# Antibody variants against a glutaredoxin domain-containing protein

The target is a glutaredoxin domain-containing protein: MKKLVKFEQPGCTPCAMVSNYLKEELNVPHESVDVTVHPEFAAHYELASVPTVLLLEVAKQEDVIGEELGRSIKFNPEELDELVEKLRS

The starting antibody Fv, numbered sequentially along each chain (H: heavy, L: light; target residues have no prefix): VH: EVQLVQSGAEVKKPGSSVKVSCKASGGTFSNYTISWVRQAPGQGLEWMGVIFNINGKTNYAQKFQGRVTITADESTSTAYMELSSLRSEDTAVYYCARGGNGNRLYGYLFYWGQGTLVTVSS VL: NFMLTQPHSVSESPGKTVTISCTRSSGKVSRYYYQWYQQRPGSAPTTVIYDDDKRPSGVPDRFSGSIDSSSNSASLTISGLKTEDEADYYCQSEDDSGTTLVFGGGTKLTVL

Computed backbone of the complex, before any changes:
Amino acid sequence: MKKLVKFEQPGCTPCAMVSNYLKEELNVPHESVDVTVHPEFAAHYELASVPTVLLLEVAKQEDVIGEELGRSIKFNPEELDELVEKLRS
Amino acid sequence: EVQLVQSGAEVKKPGSSVKVSCKASGGTFSNYTISWVRQAPGQGLEWMGVIFNINGKTNYAQKFQGRVTITADESTSTAYMELSSLRSEDTAVYYCARGGNGNRLYGYLFYWGQGTLVTVSS
Amino acid sequence: NFMLTQPHSVSESPGKTVTISCTRSSGKVSRYYYQWYQQRPGSAPTTVIYDDDKRPSGVPDRFSGSIDSSSNSASLTISGLKTEDEADYYCQSEDDSGTTLVFGGGTKLTVL
């Protein structure tokens, strides 16, 4: 199953902008993961910054480890649109 | 407080390798990334690569790919940078640096080691 | 494969304001993060600005960072210049993938 996961941290203004865009403009749910609590996931995906949104193929809905199908970095509406289009396809 | 203490200066011959250590104190070692940055005499800063201490994954600048190896030892809270096939242009001060709390998980280099001079001469 | 271009040197009198530019050769400047480092002779660099415009604890508020989309540049501004501000200054950002870090060539600030 496919899902969107946004990697974030406290005090990240562009992280909030991504969540607002996904909710209000694209009308899609996403899971949020705090990289300061889960540095192992940041290392697993070799994340360099937040926000990073991953489109994942996972075995179970609650999984955060899965196959990366796409990635959006910082606040980038064009990339987010492409991820959501792929999610819905 | 947080400190990064590097190994001492080294003099090497061309074609050999050097391994510089960076002992971190303060905080939880596995939660950090460690970057390596070098500076040739009279020149600017050059990023070499990073290690995620928690799982040992690395990213290297393309210029150093195949010659640099960055490792970490959690039990001693020490990161290492090894540069092989040394040339005279590798003469530089080598710094380790720990990431700070910013939106960059590495590349906001807040804590810096004192630097290690590596001289490559025949 | 992009460059961050800084002026080689700038100078200004104590009490005045200086701005050091950092021009990105490709990609929109606003899509990346910018850090600024100060380096005094014989010392390791220290961070004066991160995430474009934020100061680490202990950095005076006369140091500020900004982004200018029209010139595709980041800038470091130092107001109320002091002789202790005389140093080399480096900007730093990342490539399109976010994984490779690049420094600007550095700017020598002289306070006369």

All binding changes and structures here are computational predictions, not observations.

## The heavy CDR3 and the light-chain loops

Q: Does changing H:glycine 102 to glutamate make binding tighter or looser than in the parent, the best design so far?

A: Far looser, by prediction. The backbone of H:Gly102 hydrogen-bonds to Gln9, but the variant cannot be placed reliably on the target. A charged side chain may suit this version of the loop poorly. The starting design remains the parent.

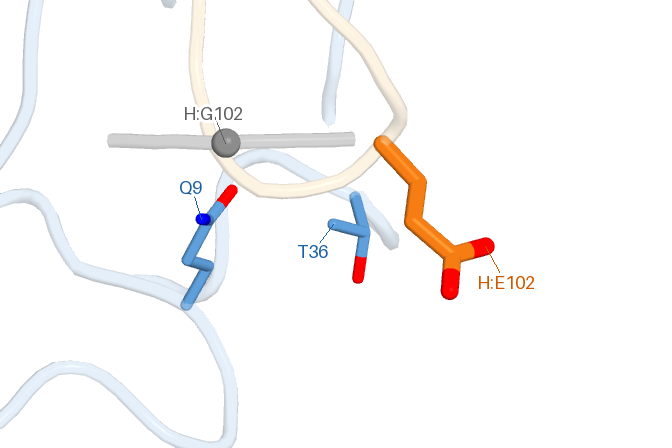
H:glycine 102 to glutamate on the parent's pose near Gln9 and Thr36, with the old side chain gray, the new one orange and target residues blue. Throughout, dashed lines are the polar contacts of just the one model drawn; only those that persist from model to model count as bonds in the text.

Q: Does L:tyrosine 33 to arginine strengthen or weaken the grip?

A: It greatly weakens the predicted grip. L:Tyr33 rests against Ser49 and Lys74 and hydrogen-bonds to the Val50 backbone. With arginine, no dependable pose emerges, perhaps because a flat ring gives way to a positive charge beside Lys74.

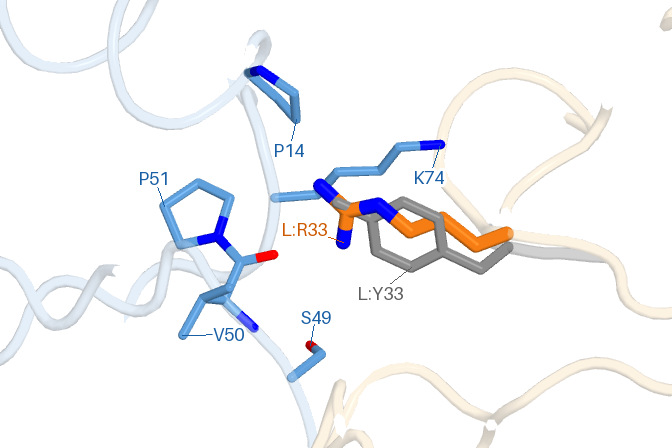
L:tyrosine 33 to arginine on the parent's pose, near Ser49, Val50 and Lys74.

Q: What does L:aspartate 52 to proline do to binding?

A: It severely impairs modelled binding. L:Asp52 only grazes Lys74, yet the variant's placement becomes uncertain. Proline removes a charge complementary to that lysine and constrains the backbone; either could matter.

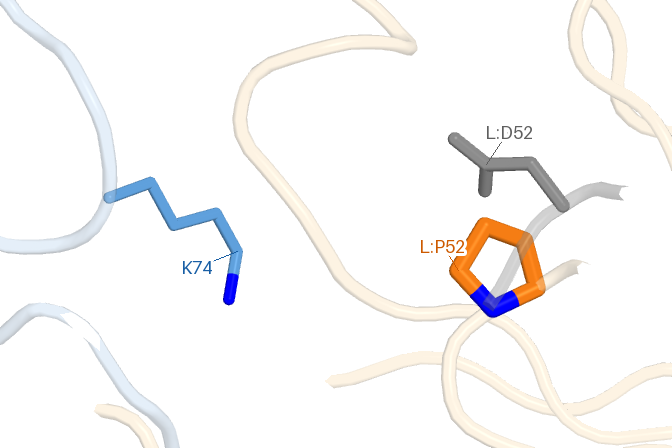
L:aspartate 52 to proline beside Lys74.

Q: Is H:arginine 104 to methionine enhancing, neutral or detrimental?

A: Neutral for predicted affinity, so the parent stays. H:Arg104 lies against Ala48, while methionine brushes Ala48 and Ser49. The positive charge appears dispensable.

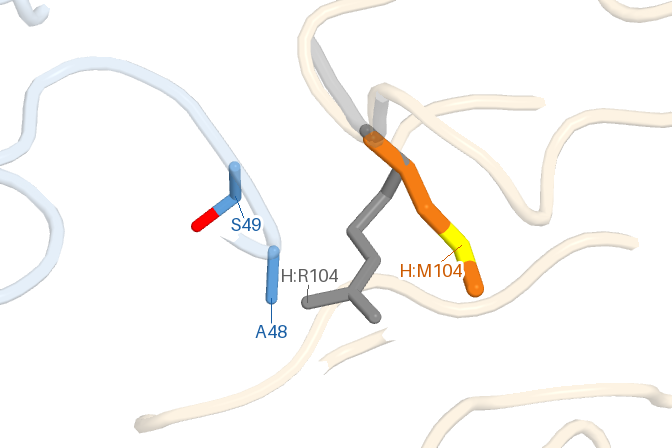
H:arginine 104 to methionine beside Ala48 and Ser49.

## The heavy-chain loops facing Gln9 and Ala43 to Ser49

Q: Is H:lysine 57 to leucine predicted to strengthen or weaken binding?

A: To weaken it sharply. H:Lys57 hydrogen-bonds to the His44 backbone and lies along Glu46. Leucine can neither donate that bond nor complement the acid, which may explain why the variant has no convincing pose.

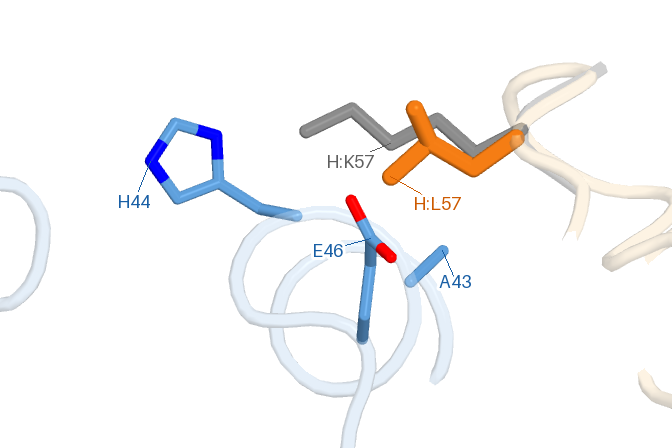
H:lysine 57 to leucine on the parent's pose, near Ala43, His44 and Glu46.

Q: With H:tyrosine 106 to serine, does the antibody bind more tightly or more loosely?

A: Much more loosely, as modelled. H:Tyr106 sits against Ala48. Serine keeps no consistent contact with the target, and the antibody docks differently, suggesting that the large ring helps seat it.

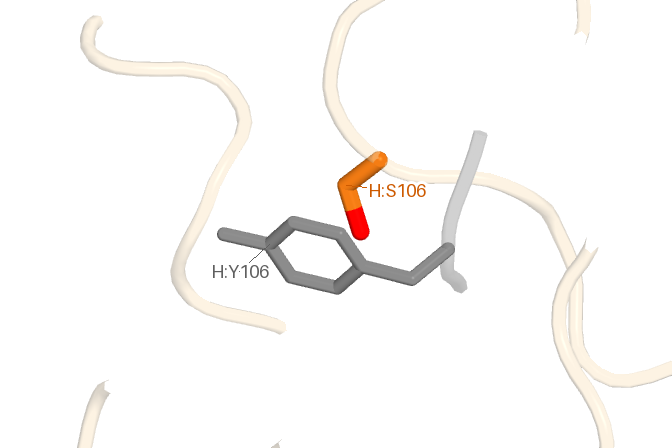
H:tyrosine 106 to serine, with the parent laid onto the variant's pose.

Q: Does H:arginine 104 to tryptophan weaken or strengthen the grip?

A: It strengthens the predicted grip, and this variant becomes the parent. Where arginine leans on Ala48, tryptophan only skims Ala48 and Ser49. Methionine does the same without benefit, so these contacts do not explain the gain.

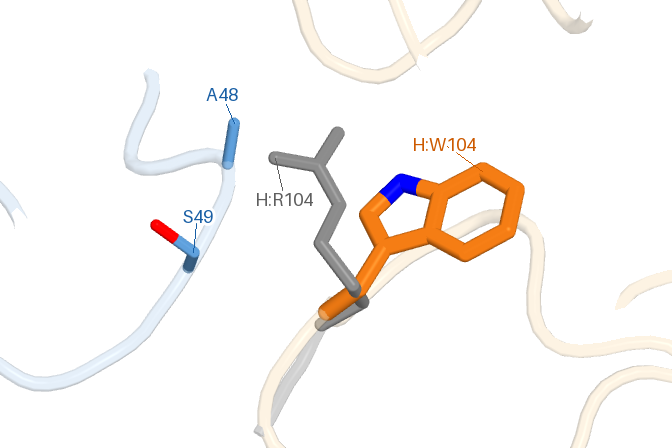
H:arginine 104 to tryptophan beside Ala48 and Ser49.

Q: With H:Trp104 in place, what does H:glycine 102 to glutamate do to binding?

A: It enhances predicted binding and is carried forward. The backbone bond to Gln9 persists, and the differences lie elsewhere. H:Tyr106 gains a backbone-to-backbone hydrogen bond with Ala48, the L:Ser30 backbone bonds to Asn76, and L:Arg31 forms a salt bridge with Glu82. L:Tyr33 loses its bond to the Val50 backbone.

The same change is very damaging alongside H:Arg104, so its effect depends on that neighbour. Glutamate may act indirectly, by altering how the loop seats the antibody.

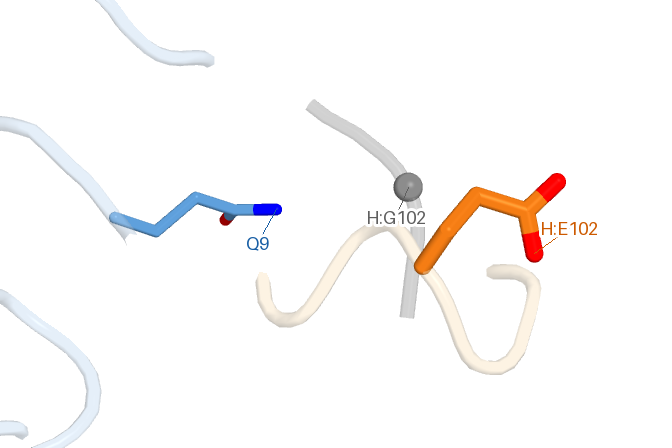
H:glycine 102 to glutamate beside Gln9.

## The light CDR3 and CDR1

Q: How should L:threonine 99 to tyrosine be classed: enhancing, neutral or detrimental?

A: Strongly detrimental to computed affinity. Tyrosine keeps threonine's contact with Glu46, lies against Arg71 and hydrogen-bonds to Glu68 and Arg71. The heavy chain gains some contacts too, but H:Ile54 leaves Pro39, and H:Lys57 loses its packing and hydrogen bond at Ala43. The larger ring may make its new bonds at the expense of the heavy CDR2's fit.

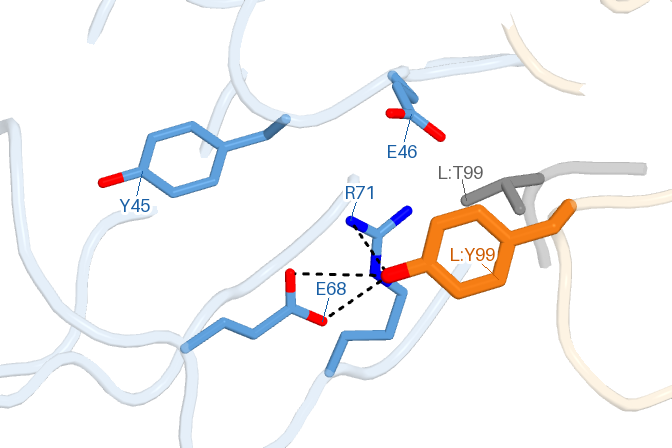
L:threonine 99 to tyrosine among Tyr45, Glu46, Glu68 and Arg71.

Q: Is L:arginine 31 to leucine expected to strengthen or weaken binding?

A: It is expected to weaken it greatly. L:Arg31 rests on Glu79 and forms a salt bridge with Glu82, whereas leucine meets Asn76. Elsewhere, H:Glu102 loses its bond to Gln9, and H:Lys57 shifts from Ala43 to His44 and Glu46. A wholly nonpolar side chain may be a poor match for this polar patch.

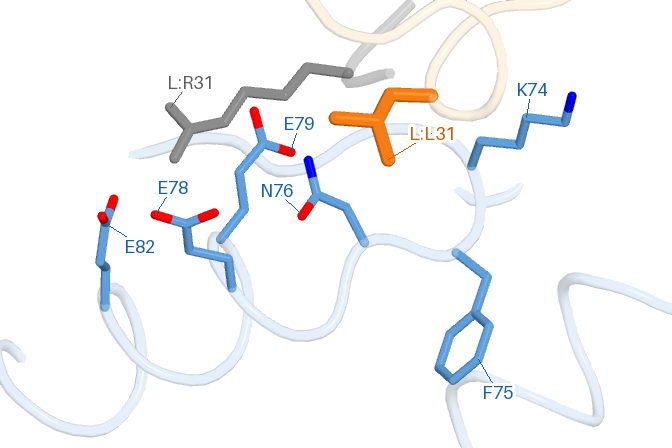
L:arginine 31 to leucine near Asn76, Glu78, Glu79 and Glu82.

## The surface around Glu46

Q: Does H:tyrosine 106 to methionine give tighter or looser binding than the parent's?

A: Far looser, in the prediction. In this parent, H:Tyr106 packs against Leu47 and Ala48 and hydrogen-bonds to the backbones of Glu46 and Ala48. Methionine keeps only the packing against Ala48, and the light chain loses its hydrogen bond to Asn76 and salt bridge with Glu82. Hydrophobic bulk alone seems unable to replace tyrosine.

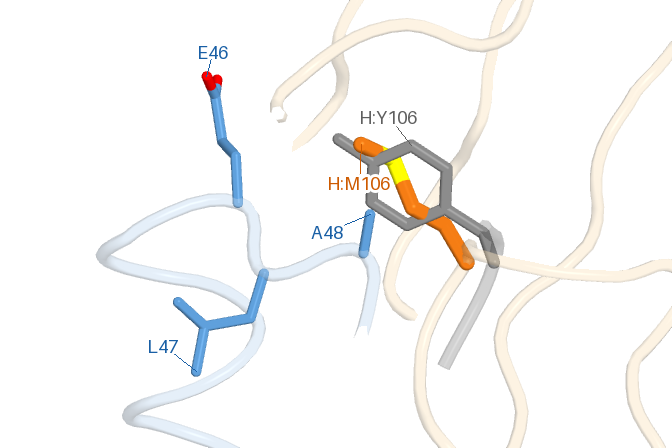
H:tyrosine 106 to methionine beside Glu46, Leu47 and Ala48.

Q: Is the grip strengthened or weakened by H:phenylalanine 52 to glutamate?

A: The modelled grip is much weaker. H:Phe52 covers Ala42, Ala43 and Glu46, and the variant yields no trustworthy pose. Glutamate probably sacrifices nonpolar packing while bringing a like charge close to Glu46.

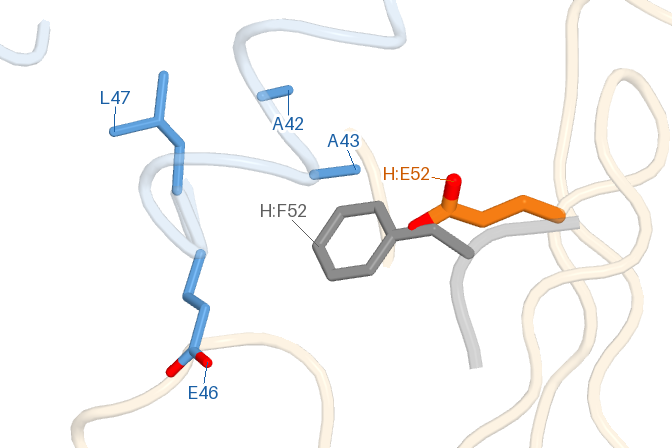
H:phenylalanine 52 to glutamate near Ala42, Ala43, Glu46 and Leu47.

## The stretch from Arg71 to Glu82

Q: What effect does L:arginine 31 to tyrosine have on binding?

A: Predicted binding is essentially unchanged, and the parent keeps arginine. Tyrosine gives up Glu79 and Glu82 to lie against Asn76 and Pro77, while several heavy-chain contacts rearrange. Losing the salt bridge therefore cannot by itself explain the leucine result. Tyrosine's broad, polar-tipped ring may compensate where leucine cannot.

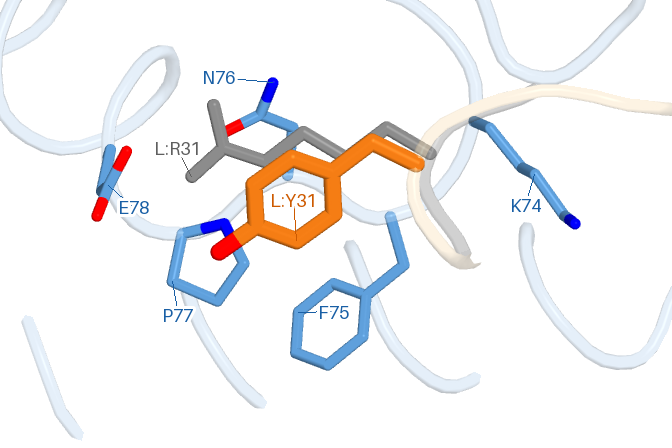
L:arginine 31 to tyrosine near Asn76 and Pro77, with the parent laid onto the variant's pose.

Q: Is the effect of L:glycine 98 to arginine enhancing, neutral or detrimental?

A: Enhancing for predicted affinity, and this variant becomes the parent. L:Gly98 makes only glancing contact with Glu46, Ala48, Arg71 and Ile73. Arginine hydrogen-bonds to the Arg71 backbone, lies along Ile73 and forms a salt bridge with Glu79, although L:Tyr32 loses contact with Ile73. Its long stem and charged tip appear well suited to a nonpolar spot beside an acid.

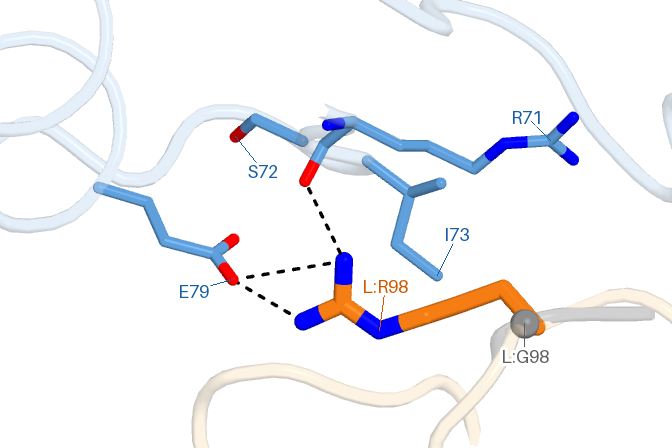
L:glycine 98 to arginine among Arg71, Ser72, Ile73 and Glu79.

## The heavy CDR2 and CDR3

Q: Is H:tryptophan 104 to serine predicted to strengthen or weaken binding?

A: Neither; predicted binding stays about the same, and tryptophan is retained. In this parent, H:Trp104 rests on Val35, Thr36 and Pro39. Serine lightly touches Pro39, Ala42 and Leu47, while neighbouring H:Asn103 takes up Val35 and Thr36 and hydrogen-bonds to Gln9. That may make up for the missing ring.

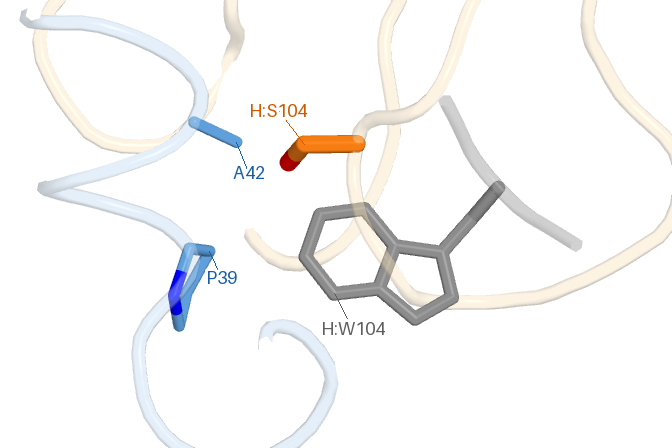
H:tryptophan 104 to serine near Pro39 and Ala42, with the parent laid onto the variant's pose.

Q: Does the H:phenylalanine 52 to methionine variant bind more tightly or more loosely?

A: Far more loosely, as computed. The parent's ring lies over Ala42, Ala43 and Glu46, and with methionine the complex cannot be modelled with confidence. Since both a nonpolar and an acidic replacement fare badly, the ring's flat, rigid shape probably matters.

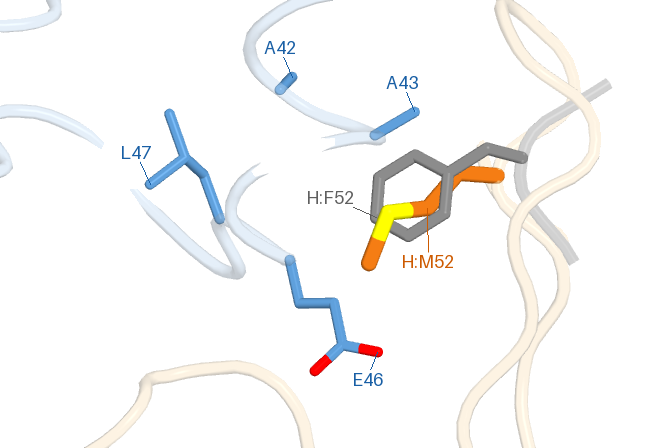
H:phenylalanine 52 to methionine on the parent's pose, near Ala42, Ala43 and Glu46.

Q: Does H:glutamate 102 to aspartate weaken or strengthen the grip?

A: Neither; the predicted grip is much the same, and glutamate stays. The backbone bond to Gln9 gives way to faint contact with Gln9 and Thr36, and H:Trp104 loses Val35. Neither the acid's length nor that bond appears critical here.

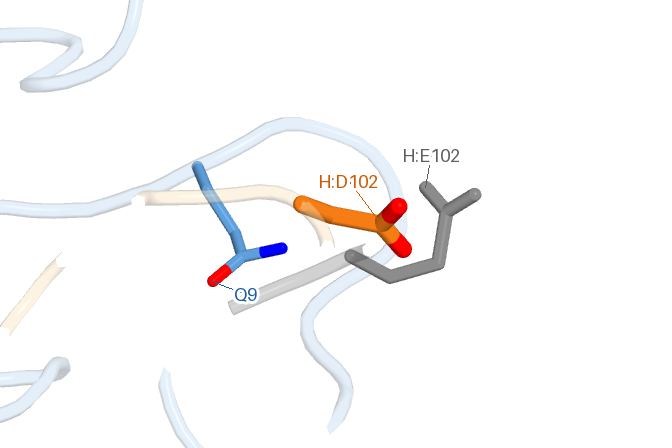
H:glutamate 102 to aspartate beside Gln9.

## The whole interface

The best design carries H:arginine 104 to tryptophan, H:glycine 102 to glutamate and L:glycine 98 to arginine. Its interface is modelled with confidence, and it is predicted to bind far better than the starting antibody.

Its sequence is: VH: EVQLVQSGAEVKKPGSSVKVSCKASGGTFSNYTISWVRQAPGQGLEWMGVIFNINGKTNYAQKFQGRVTITADESTSTAYMELSSLRSEDTAVYYCARGGNENWLYGYLFYWGQGTLVTVSS VL: NFMLTQPHSVSESPGKTVTISCTRSSGKVSRYYYQWYQQRPGSAPTTVIYDDDKRPSGVPDRFSGSIDSSSNSASLTISGLKTEDEADYYCQSEDDSRTTLVFGGGTKLTVL

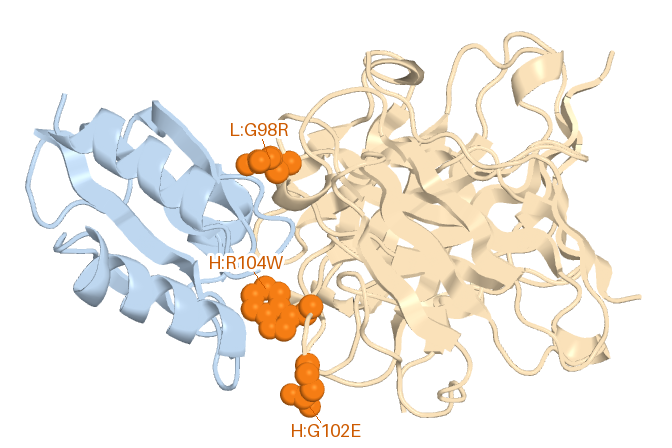
The final complex, with the target pale blue, the antibody pale orange and side chains that differ from the start as orange spheres.

Along the target's Ala42 to Ala48, the predictions favor aromatic rings at H:Phe52 and H:Tyr106, and a positive hydrogen-bond donor at H:Lys57, which pairs with Glu46 in the final complex. Around Lys74, they favor the ring of L:Tyr33 and the acid of L:Asp52, which ends up in a salt bridge with that lysine.

Facing the acidic helix of Glu78, Glu79 and Glu82, they favor long, positive side chains at L:Arg98 and L:Arg31, though tyrosine serves about as well at the latter. In the heavy CDR3, they favor H:Glu102 once H:Trp104 has replaced arginine. The best design then tolerates either H:Asp102 or H:Ser104.

The predictions argue against replacing the rings of H:Phe52, H:Tyr106 or L:Tyr33 with nonaromatic side chains, putting leucine in place of H:Lys57 or L:Arg31, or putting proline in place of L:Asp52. They also disfavor enlarging L:Thr99 to tyrosine and combining H:Glu102 with H:Arg104.